A phenylalanine on one of this hydrolase's helices offers its ring to the binder, in the middle of a patch of mostly nonpolar side chains with charged residues around the edge. The binder is a helical minibinder of 63 residues. All structures and changes in binding described here are computed predictions, and none has been checked by experiment.

The target sequence is: MNRKLLAICFDFGDTLVDEGSEVKDETATTLHAELIPGAAELIRELKRRSYRLALVADGRPGTYFNVLTHFDLYRLFDAIAISELIGVEKPDPRLFIAALDQLGIDRKDYARTVMVGNHLARDVKGANKLGMISVWIDWAARRPKVPADPSEIPQYTIKEPLDLLDLLQVLETPQGG

The starting binder is: MVYLLMDDFFEAVKDYQFSGKVSLEEVKKKAEKTKEKVRKKYSDEKYEEVSDFIDFVLEKISR

Computed backbone of the complex, before any changes:
Amino acid sequence: MNRKLLAICFDFGDTLVDEGSEVKDETATTLHAELIPGAAELIRELKRRSYRLALVADGRPGTYFNVLTHFDLYRLFDAIAISELIGVEKPDPRLFIAALDQLGIDRKDYARTVMVGNHLARDVKGANKLGMISVWIDWAARRPKVPADPSEIPQYTIKEPLDLLDLLQVLETPQGG
Amino acid sequence: MVYLLMDDFFEAVKDYQFSGKVSLEEVKKKAEKTKEKVRKKYSDEKYEEVSDFIDFVLEKISR
Repeated sequence: MNRKLLAICFDFGDTLVDEGSEVKDETATTLHAELIPGAAELIRELKRRSYRLALVADGRPGTYFNVLTHFDLYRLFDAIAISELIGVEKPDPRLFIAALDQLGIDRKDYARTVMVGNHLARDVKGANKLGMISVWIDWAARRPKVPADPSEIPQYTIKEPLDLLDLLQVLETPQGG
Repeated sequence: MVYLLMDDFFEAVKDYQFSGKVSLEEVKKKAEKTKEKVRKKYSDEKYEEVSDFIDFVLEKISR
């Protein structure tokens, strides 16, 4: 099966996890949280479809241990780039590049990778600067919804996790020929 | 709670990836020390969970 897309990269908070449900310790490490409706189904379905998956997230690594092990999801990711394990935060390209390097994806193929995230100034901007396909997920009401400049304009917008499946099908469809 | 025992490992990973002042071998030593601490204080099941996660991280940063 030939695919146009090489990898799907995900932000974590308010993209897969409901940040409003988080319970944190005094170091801002999340002890537990709820997933956004459809998030677990999405990740498992993408893995069943043999997509390569990456996490590109700002935060404390204990959060990812606590939440991803609870939901039995961390093994489904082929790459992880967590800012406190790398030393930089989004939109710094080095965080995205760390994930793409773990996947073995060369710069010439970045346009065949997808970044899904809820933050225009971090997720969308970082993806746009690298030539990745930017998908903004407009699920959380509290986030800014207006791009501050062209670098923050997403190529695509979805409302909830499972909407991504239809978008990926469109993106994988041949343009004609 | 168990994640608190992982702080030294996580810091070593960051020092390896960000500054380059810690070698991958030093990160692996911290990993083994962390696994041993967990084995002494937690169930076999929790030990396996932490060990699997640490090994997952090591695999991804080692490429």

That phenylalanine is the target's Phe65, and the binder meets it with two helices. Helix 1 runs from the target's Asp25, past Phe65, to Leu85. Helix 3 crosses from Phe65 and Thr69 toward Tyr74, Arg75 and Ile80. Each candidate carries one mutation in the binder and is compared with the template, the best design so far.

The first candidate, Y3R, is predicted to bind worse than the starting design. Tyr3, near the beginning of helix 1, hydrogen-bonds to the target's Asp25 and rests against Thr29, Leu31, Phe65 and Asn66. Arginine could in principle pair with the aspartate, but it lacks the broad ring that covers those neighbors. The candidate has no reliable pose, so that explanation is only an inference.

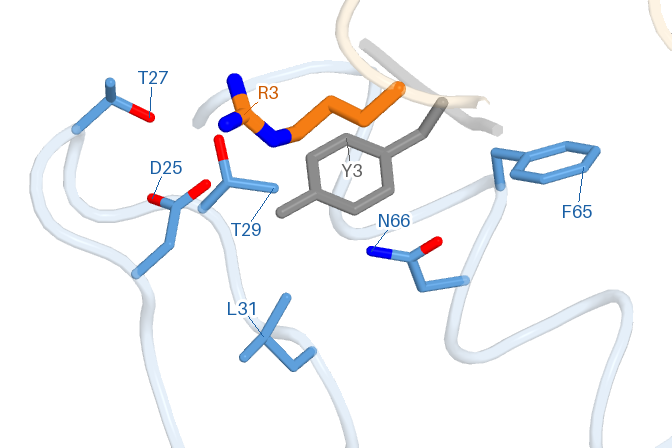
Y3R laid onto the template's pose, with the old side chain in gray, the new one in orange, and target residues including Asp25, Leu31 and Phe65 in blue. Dashes in these pictures mark polar contacts in a single prediction; the discussion ignores those that don't recur across predictions.

K14Y, further along helix 1, is expected to reduce affinity sharply. Lys14 lies against the target's Leu85, a contact that the hydrocarbon part of a lysine can make while its charge stays in water. A rigid ring may fit this space less easily, though no dependable placement emerges to show it.

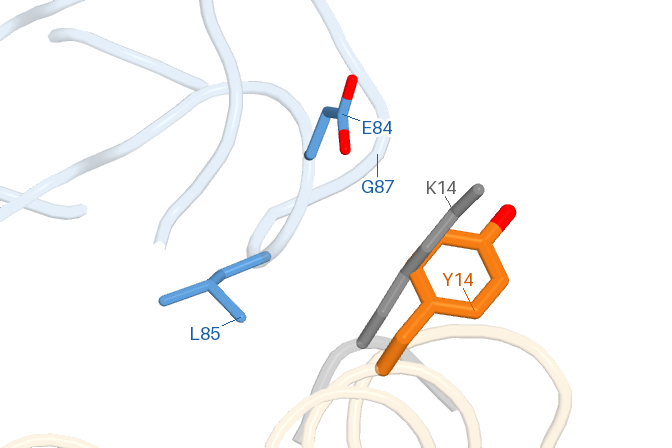
K14Y beside the target's Glu84, Leu85 and Gly87.

With F53W, the modelled interface deteriorates badly. Phe53 on helix 3 sits against the target's Phe65 and Tyr74, forming an aromatic cluster. Tryptophan is aromatic too, but its larger ring system may be more than the site can hold. The model cannot place this binder with confidence.

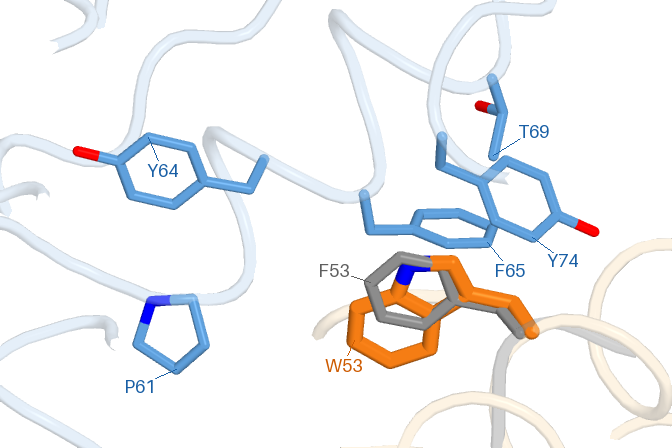
F53W overlaid on the template's pose, among the target's Tyr64, Phe65, Thr69 and Tyr74.

E49V is predicted to stabilize the complex greatly. Glu49 on helix 3 lies against the target's Phe65 and Thr69, and valine touches the same residues. The likely difference is chemical: a carboxylate is costly to shield from water and has no positive partner here, whereas valine is small and nonpolar. About a turn away, the binder's Asp52 trades its packing on Arg75 for contact with Tyr74, gaining a hydrogen bond there and a backbone hydrogen bond with Arg75. This candidate becomes the template.

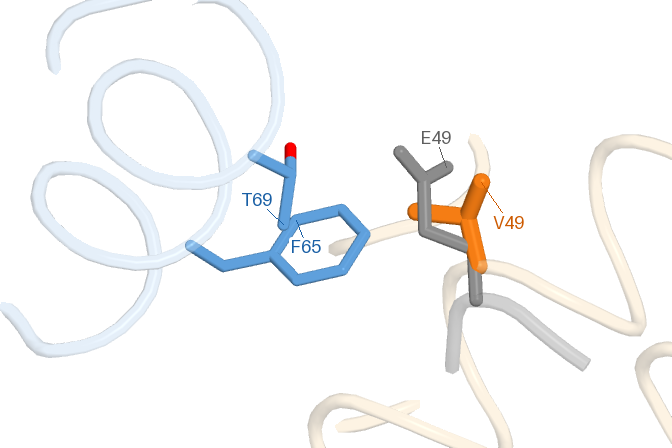
E49V next to the target's Phe65 and Thr69.

Q17K scores far below the new template. Gln17 on helix 1 hydrogen-bonds to the backbone of the target's Leu85 and leans on Ile86. Lysine keeps the hydrogen bond but leans on Leu85 instead, and the whole binder shifts. Tyr3 loses the target's Asp25 and Thr29, Val2 leaves Phe65, and the binder's Asp7 comes close to the like-charged Asp25. Preserving a local bond seems to count for little when the far end of the helix slips.

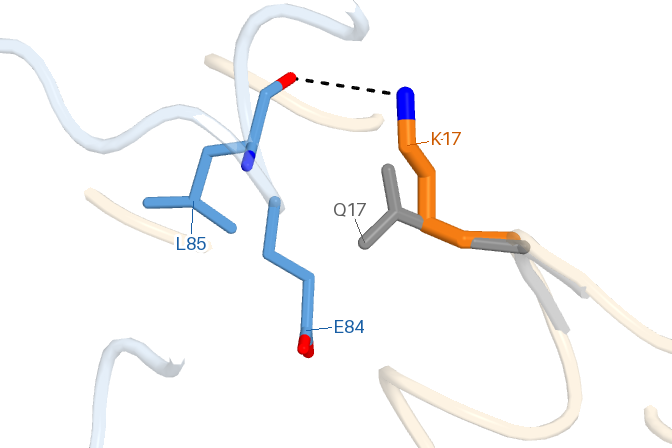
Q17K near the target's Glu84 and Leu85, with the old binder laid onto the new pose.

Y3R, now made on the template that carries Val49, is predicted to bind much worse. Once more the tyrosine's bond to the target's Asp25 and its surrounding ring contacts give way to a binder with no trustworthy pose. The change on helix 3 apparently does not make up for the missing ring.

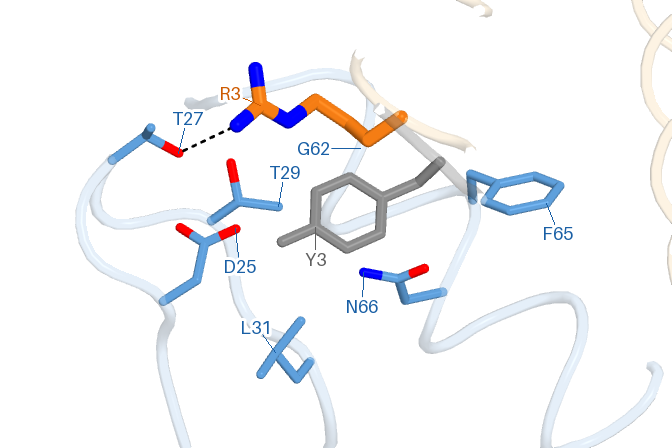
Y3R with the target's Asp25, Thr29, Leu31, Phe65 and Asn66.

K14Y on this same template is expected to destabilize the complex severely. This time a pose is available, and it is displaced. Where Lys14 touched the target's Leu85, Tyr14 lies against Arg60. The binder's Tyr3 comes away from Asp25, Thr29 and Phe65, and its Asp7 again approaches Asp25. The ring finds a partner, but seemingly at the cost of the alignment of helix 1.

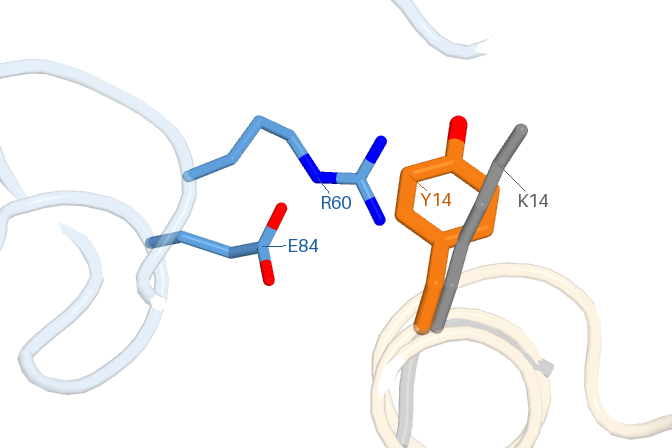
K14Y by the target's Arg60 and Glu84, with the old binder superimposed on the new pose.

F53E is expected to cause a large drop in affinity. In the template, Phe53 is nestled against the target's Phe65, Thr69 and Tyr74. Glutamate would remove the ring and put a charge in largely nonpolar surroundings, which may be why no convincing pose is found.

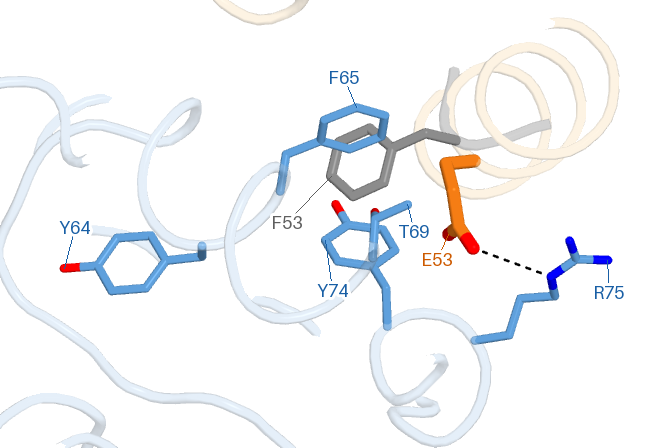
F53E among the target's Tyr64, Phe65, Thr69, Tyr74 and Arg75.

F53M also scores far below the template. Methionine is hydrophobic and close to phenylalanine in size, yet this binder's placement is just as unresolved. Taken with tryptophan and glutamate, it suggests that the space beside the target's Phe65 and Tyr74 selects for a flat ring of a particular size, and that hydrophobicity alone is not enough.

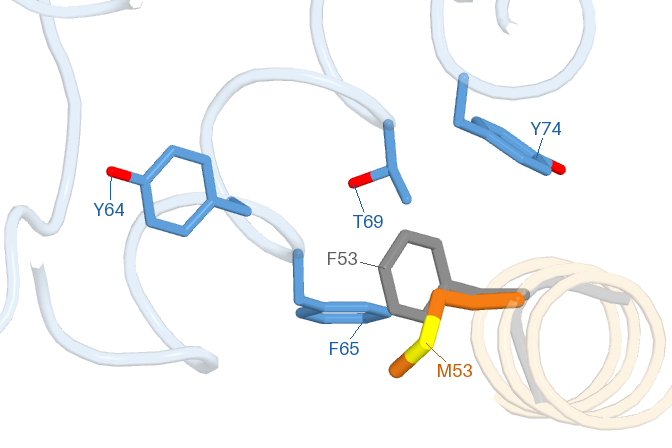
F53M set onto the template's pose, near the target's Tyr64, Phe65, Thr69 and Tyr74.

After K60Q, the modelled interface is much poorer. The binder's Lys60, near the end of helix 3, lies against the target's Asp78 and Ile80, a setting that suits a long hydrocarbon stem with a positive tip. The shorter, neutral glutamine ends up at Leu85 as the binder moves. Tyr3 loses its hold on Asp25, Thr29 and Phe65, and like charges draw together: the binder's Asp7 with the target's Asp25, and the binder's Lys14 with the target's Arg60.

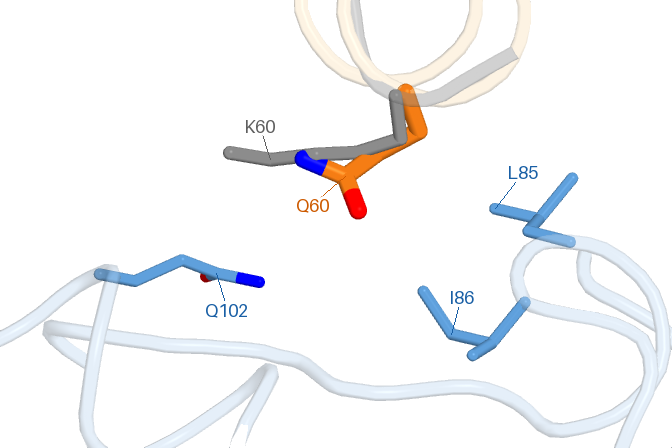
K60Q with the target's Leu85, Ile86 and Gln102, the old binder laid onto the new pose.

F10K is predicted to weaken binding heavily. Phe10, in the middle of helix 1, bridges the target's Pro61 and Leu85, both nonpolar. Lysine would take away that ring and bring a positive charge near the target's Arg60. Either change could hurt, and without a reliable pose they cannot be told apart.

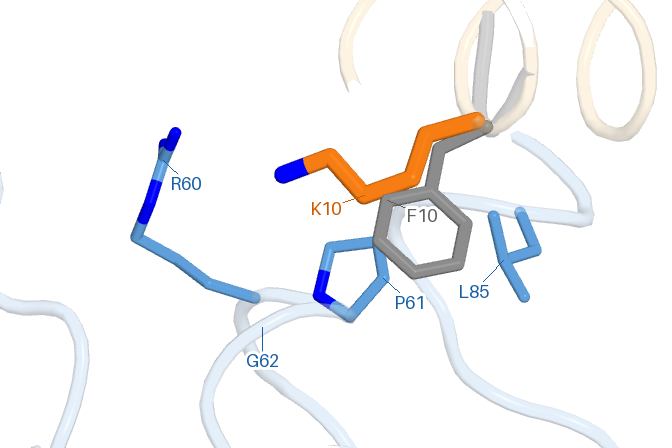
F10K overlaid on the template's pose, by the target's Arg60, Pro61, Gly62 and Leu85.

K60Y is predicted to bind far worse than the template. Tyrosine offers more nonpolar surface than lysine for the target's Ile80, but the model settles on no clear arrangement. Like glutamine, it lacks lysine's positive charge and long flexible chain, so one or both may matter beside the target's Asp78.

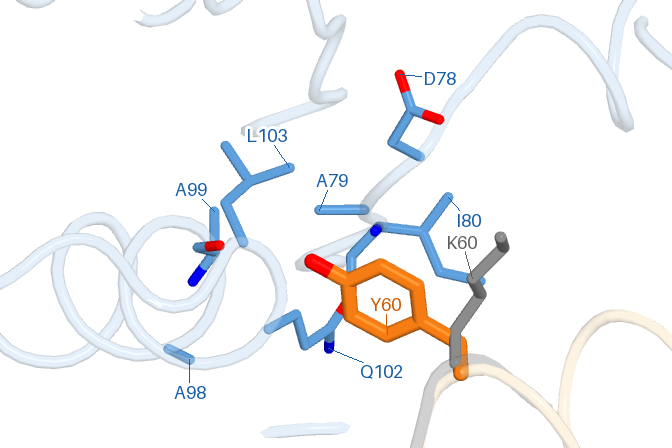
K60Y placed on the template's pose, near the target's Asp78, Ile80 and Gln102.

V2I scores below the template. Val2, at the start of helix 1, touches the target's Phe65, and isoleucine does the same with one more carbon. The contacts do not explain the loss, but added hydrophobic bulk brings no predicted reward here.

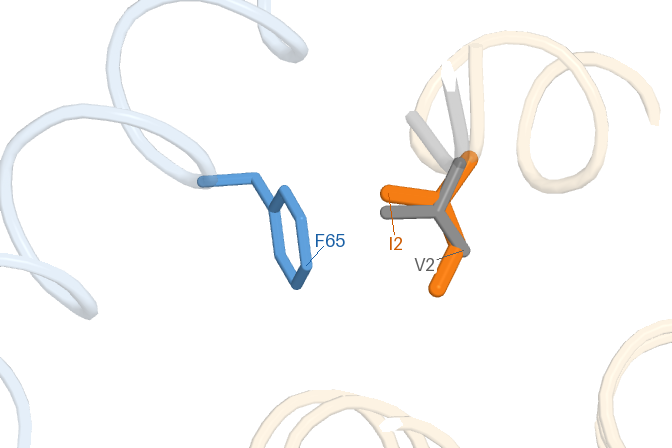
V2I against the target's Phe65.

F10Y is expected to reduce affinity substantially. Tyr10 still meets the target's Pro61 and Leu85, as Phe10 does, so the list of partners gives no reason. The only addition is a hydroxyl, which makes no hydrogen bond to the target. Since lysine also fares poorly, a reasonable inference is that this position disfavors polar groups.

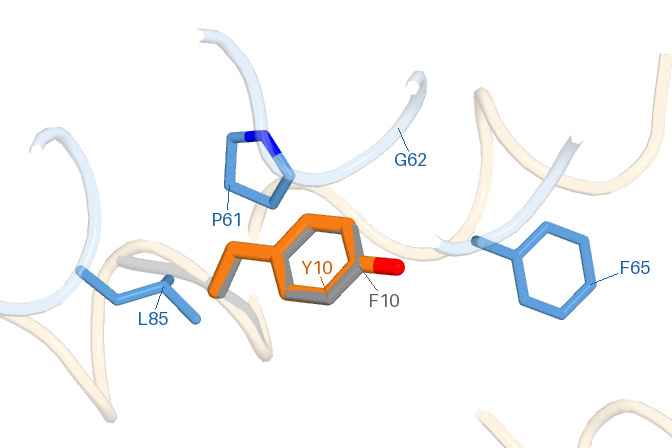
F10Y with the target's Pro61, Gly62, Phe65 and Leu85.

With V50A, the modelled interface improves. Val50 on helix 3 touches the target's Phe65, and the smaller alanine keeps that contact. Around it, the binder's Phe53 now reaches Tyr64 and Phe56 reaches Phe77, while Val49 lets go of Phe65. Trimming the side chain may let the helix settle so that its rings fit more closely, and alanine is also a better helix former than valine. The template now carries both E49V and V50A.

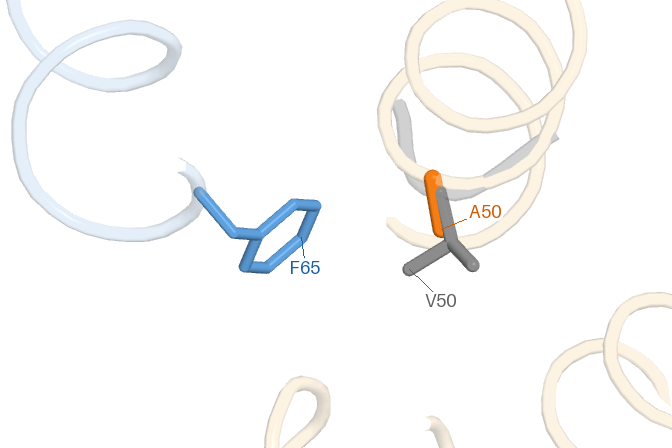
V50A facing the target's Phe65.

Y47A leaves predicted affinity essentially unchanged. Tyr47 is also on helix 3, but neither it nor the alanine makes lasting contact with the target. That probably explains why a whole ring can go with so little effect. The template keeps its tyrosine.

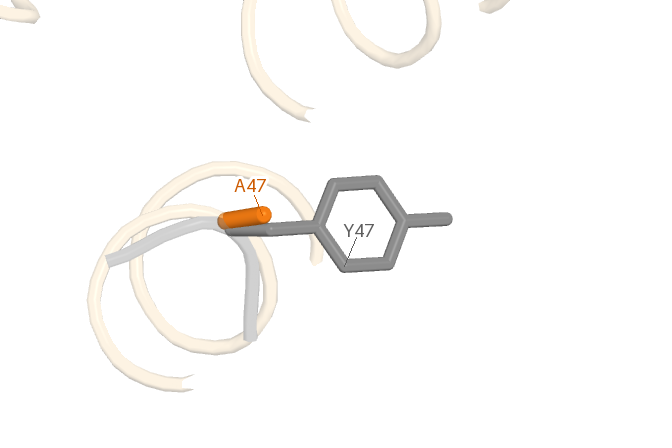
Y47A, with no target residue close enough to be drawn.

Y3R, made on the template with Val49 and Ala50, is predicted to destabilize the complex strongly. Here the arginine can be seen forming a salt bridge with the target's Asp25 in place of tyrosine's hydrogen bond. It still touches Thr29, Gly62, Phe65 and Asn66, but no longer Leu31. Elsewhere, the binder's Phe10 gains Phe65, while Gln17 loses Ile86 and Phe53 loses Tyr64. A salt bridge near the solvent is often worth little, and this one appears not to repay the loss of the ring.

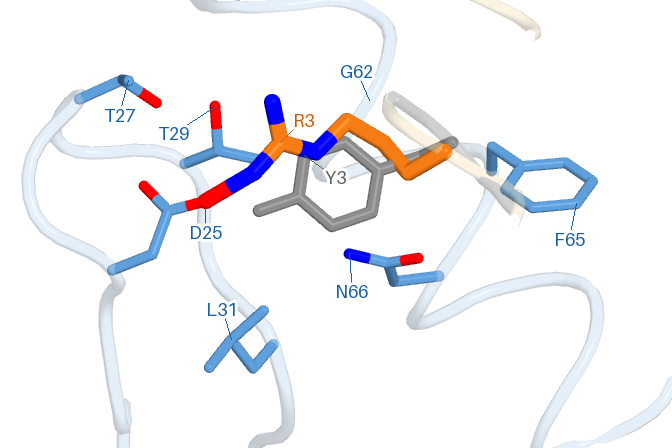
Y3R among the target's Asp25, Thr29, Leu31, Gly62, Phe65 and Asn66.

The best design overall is the starting binder with E49V and V50A. It is predicted to bind far better than the original, and its interface is modelled with confidence.

Its sequence is: MVYLLMDDFFEAVKDYQFSGKVSLEEVKKKAEKTKEKVRKKYSDEKYEVASDFIDFVLEKISR

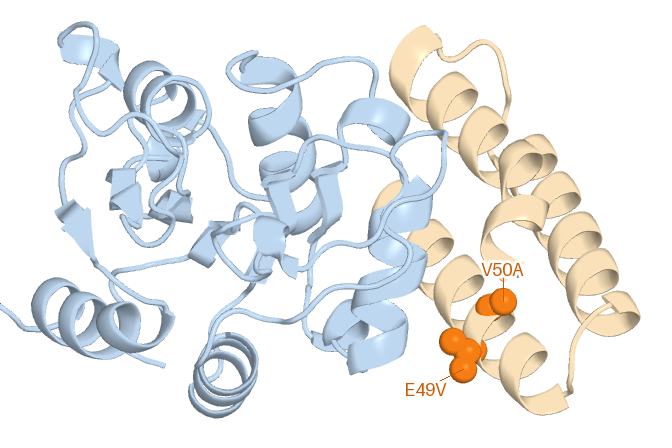
The whole final complex, with the target in pale blue, the binder in pale orange and the side chains changed from the start as orange spheres.

For this target, the predictions favor a binder that surrounds Phe65 with well-fitted nonpolar side chains. Three binder rings appear to carry much of the interface. Tyr3 combines a hydrogen bond to the target's Asp25 with broad packing, Phe10 spans Pro61 and Leu85, and Phe53 joins Tyr64, Phe65 and Tyr74. The binder's Phe56 and Asp52 extend the contact toward the target's Tyr74 and Arg75, though neither was varied.

Where helix 3 passes the target's Phe65 and Thr69, small uncharged residues are preferred, with valine at binder position 49 and alanine at 50. Valine also does better than isoleucine at position 2. Toward the edges, the predictions favor keeping the binder's flexible polar side chains: Lys14 and Gln17 by the target's Leu85, and Lys60 by Asp78 and Ile80. Position 47 tolerates alanine without gaining from it.

The changes to avoid, as modelled, are charges or an extra hydroxyl in the nonpolar center, a larger or more flexible substitute for Phe53, tyrosine in place of the two edge lysines, and trading the ring of Tyr3 for a salt bridge. Even a mutation that keeps its local contact is disfavored if the binder shifts and Tyr3 comes away from the target's Asp25.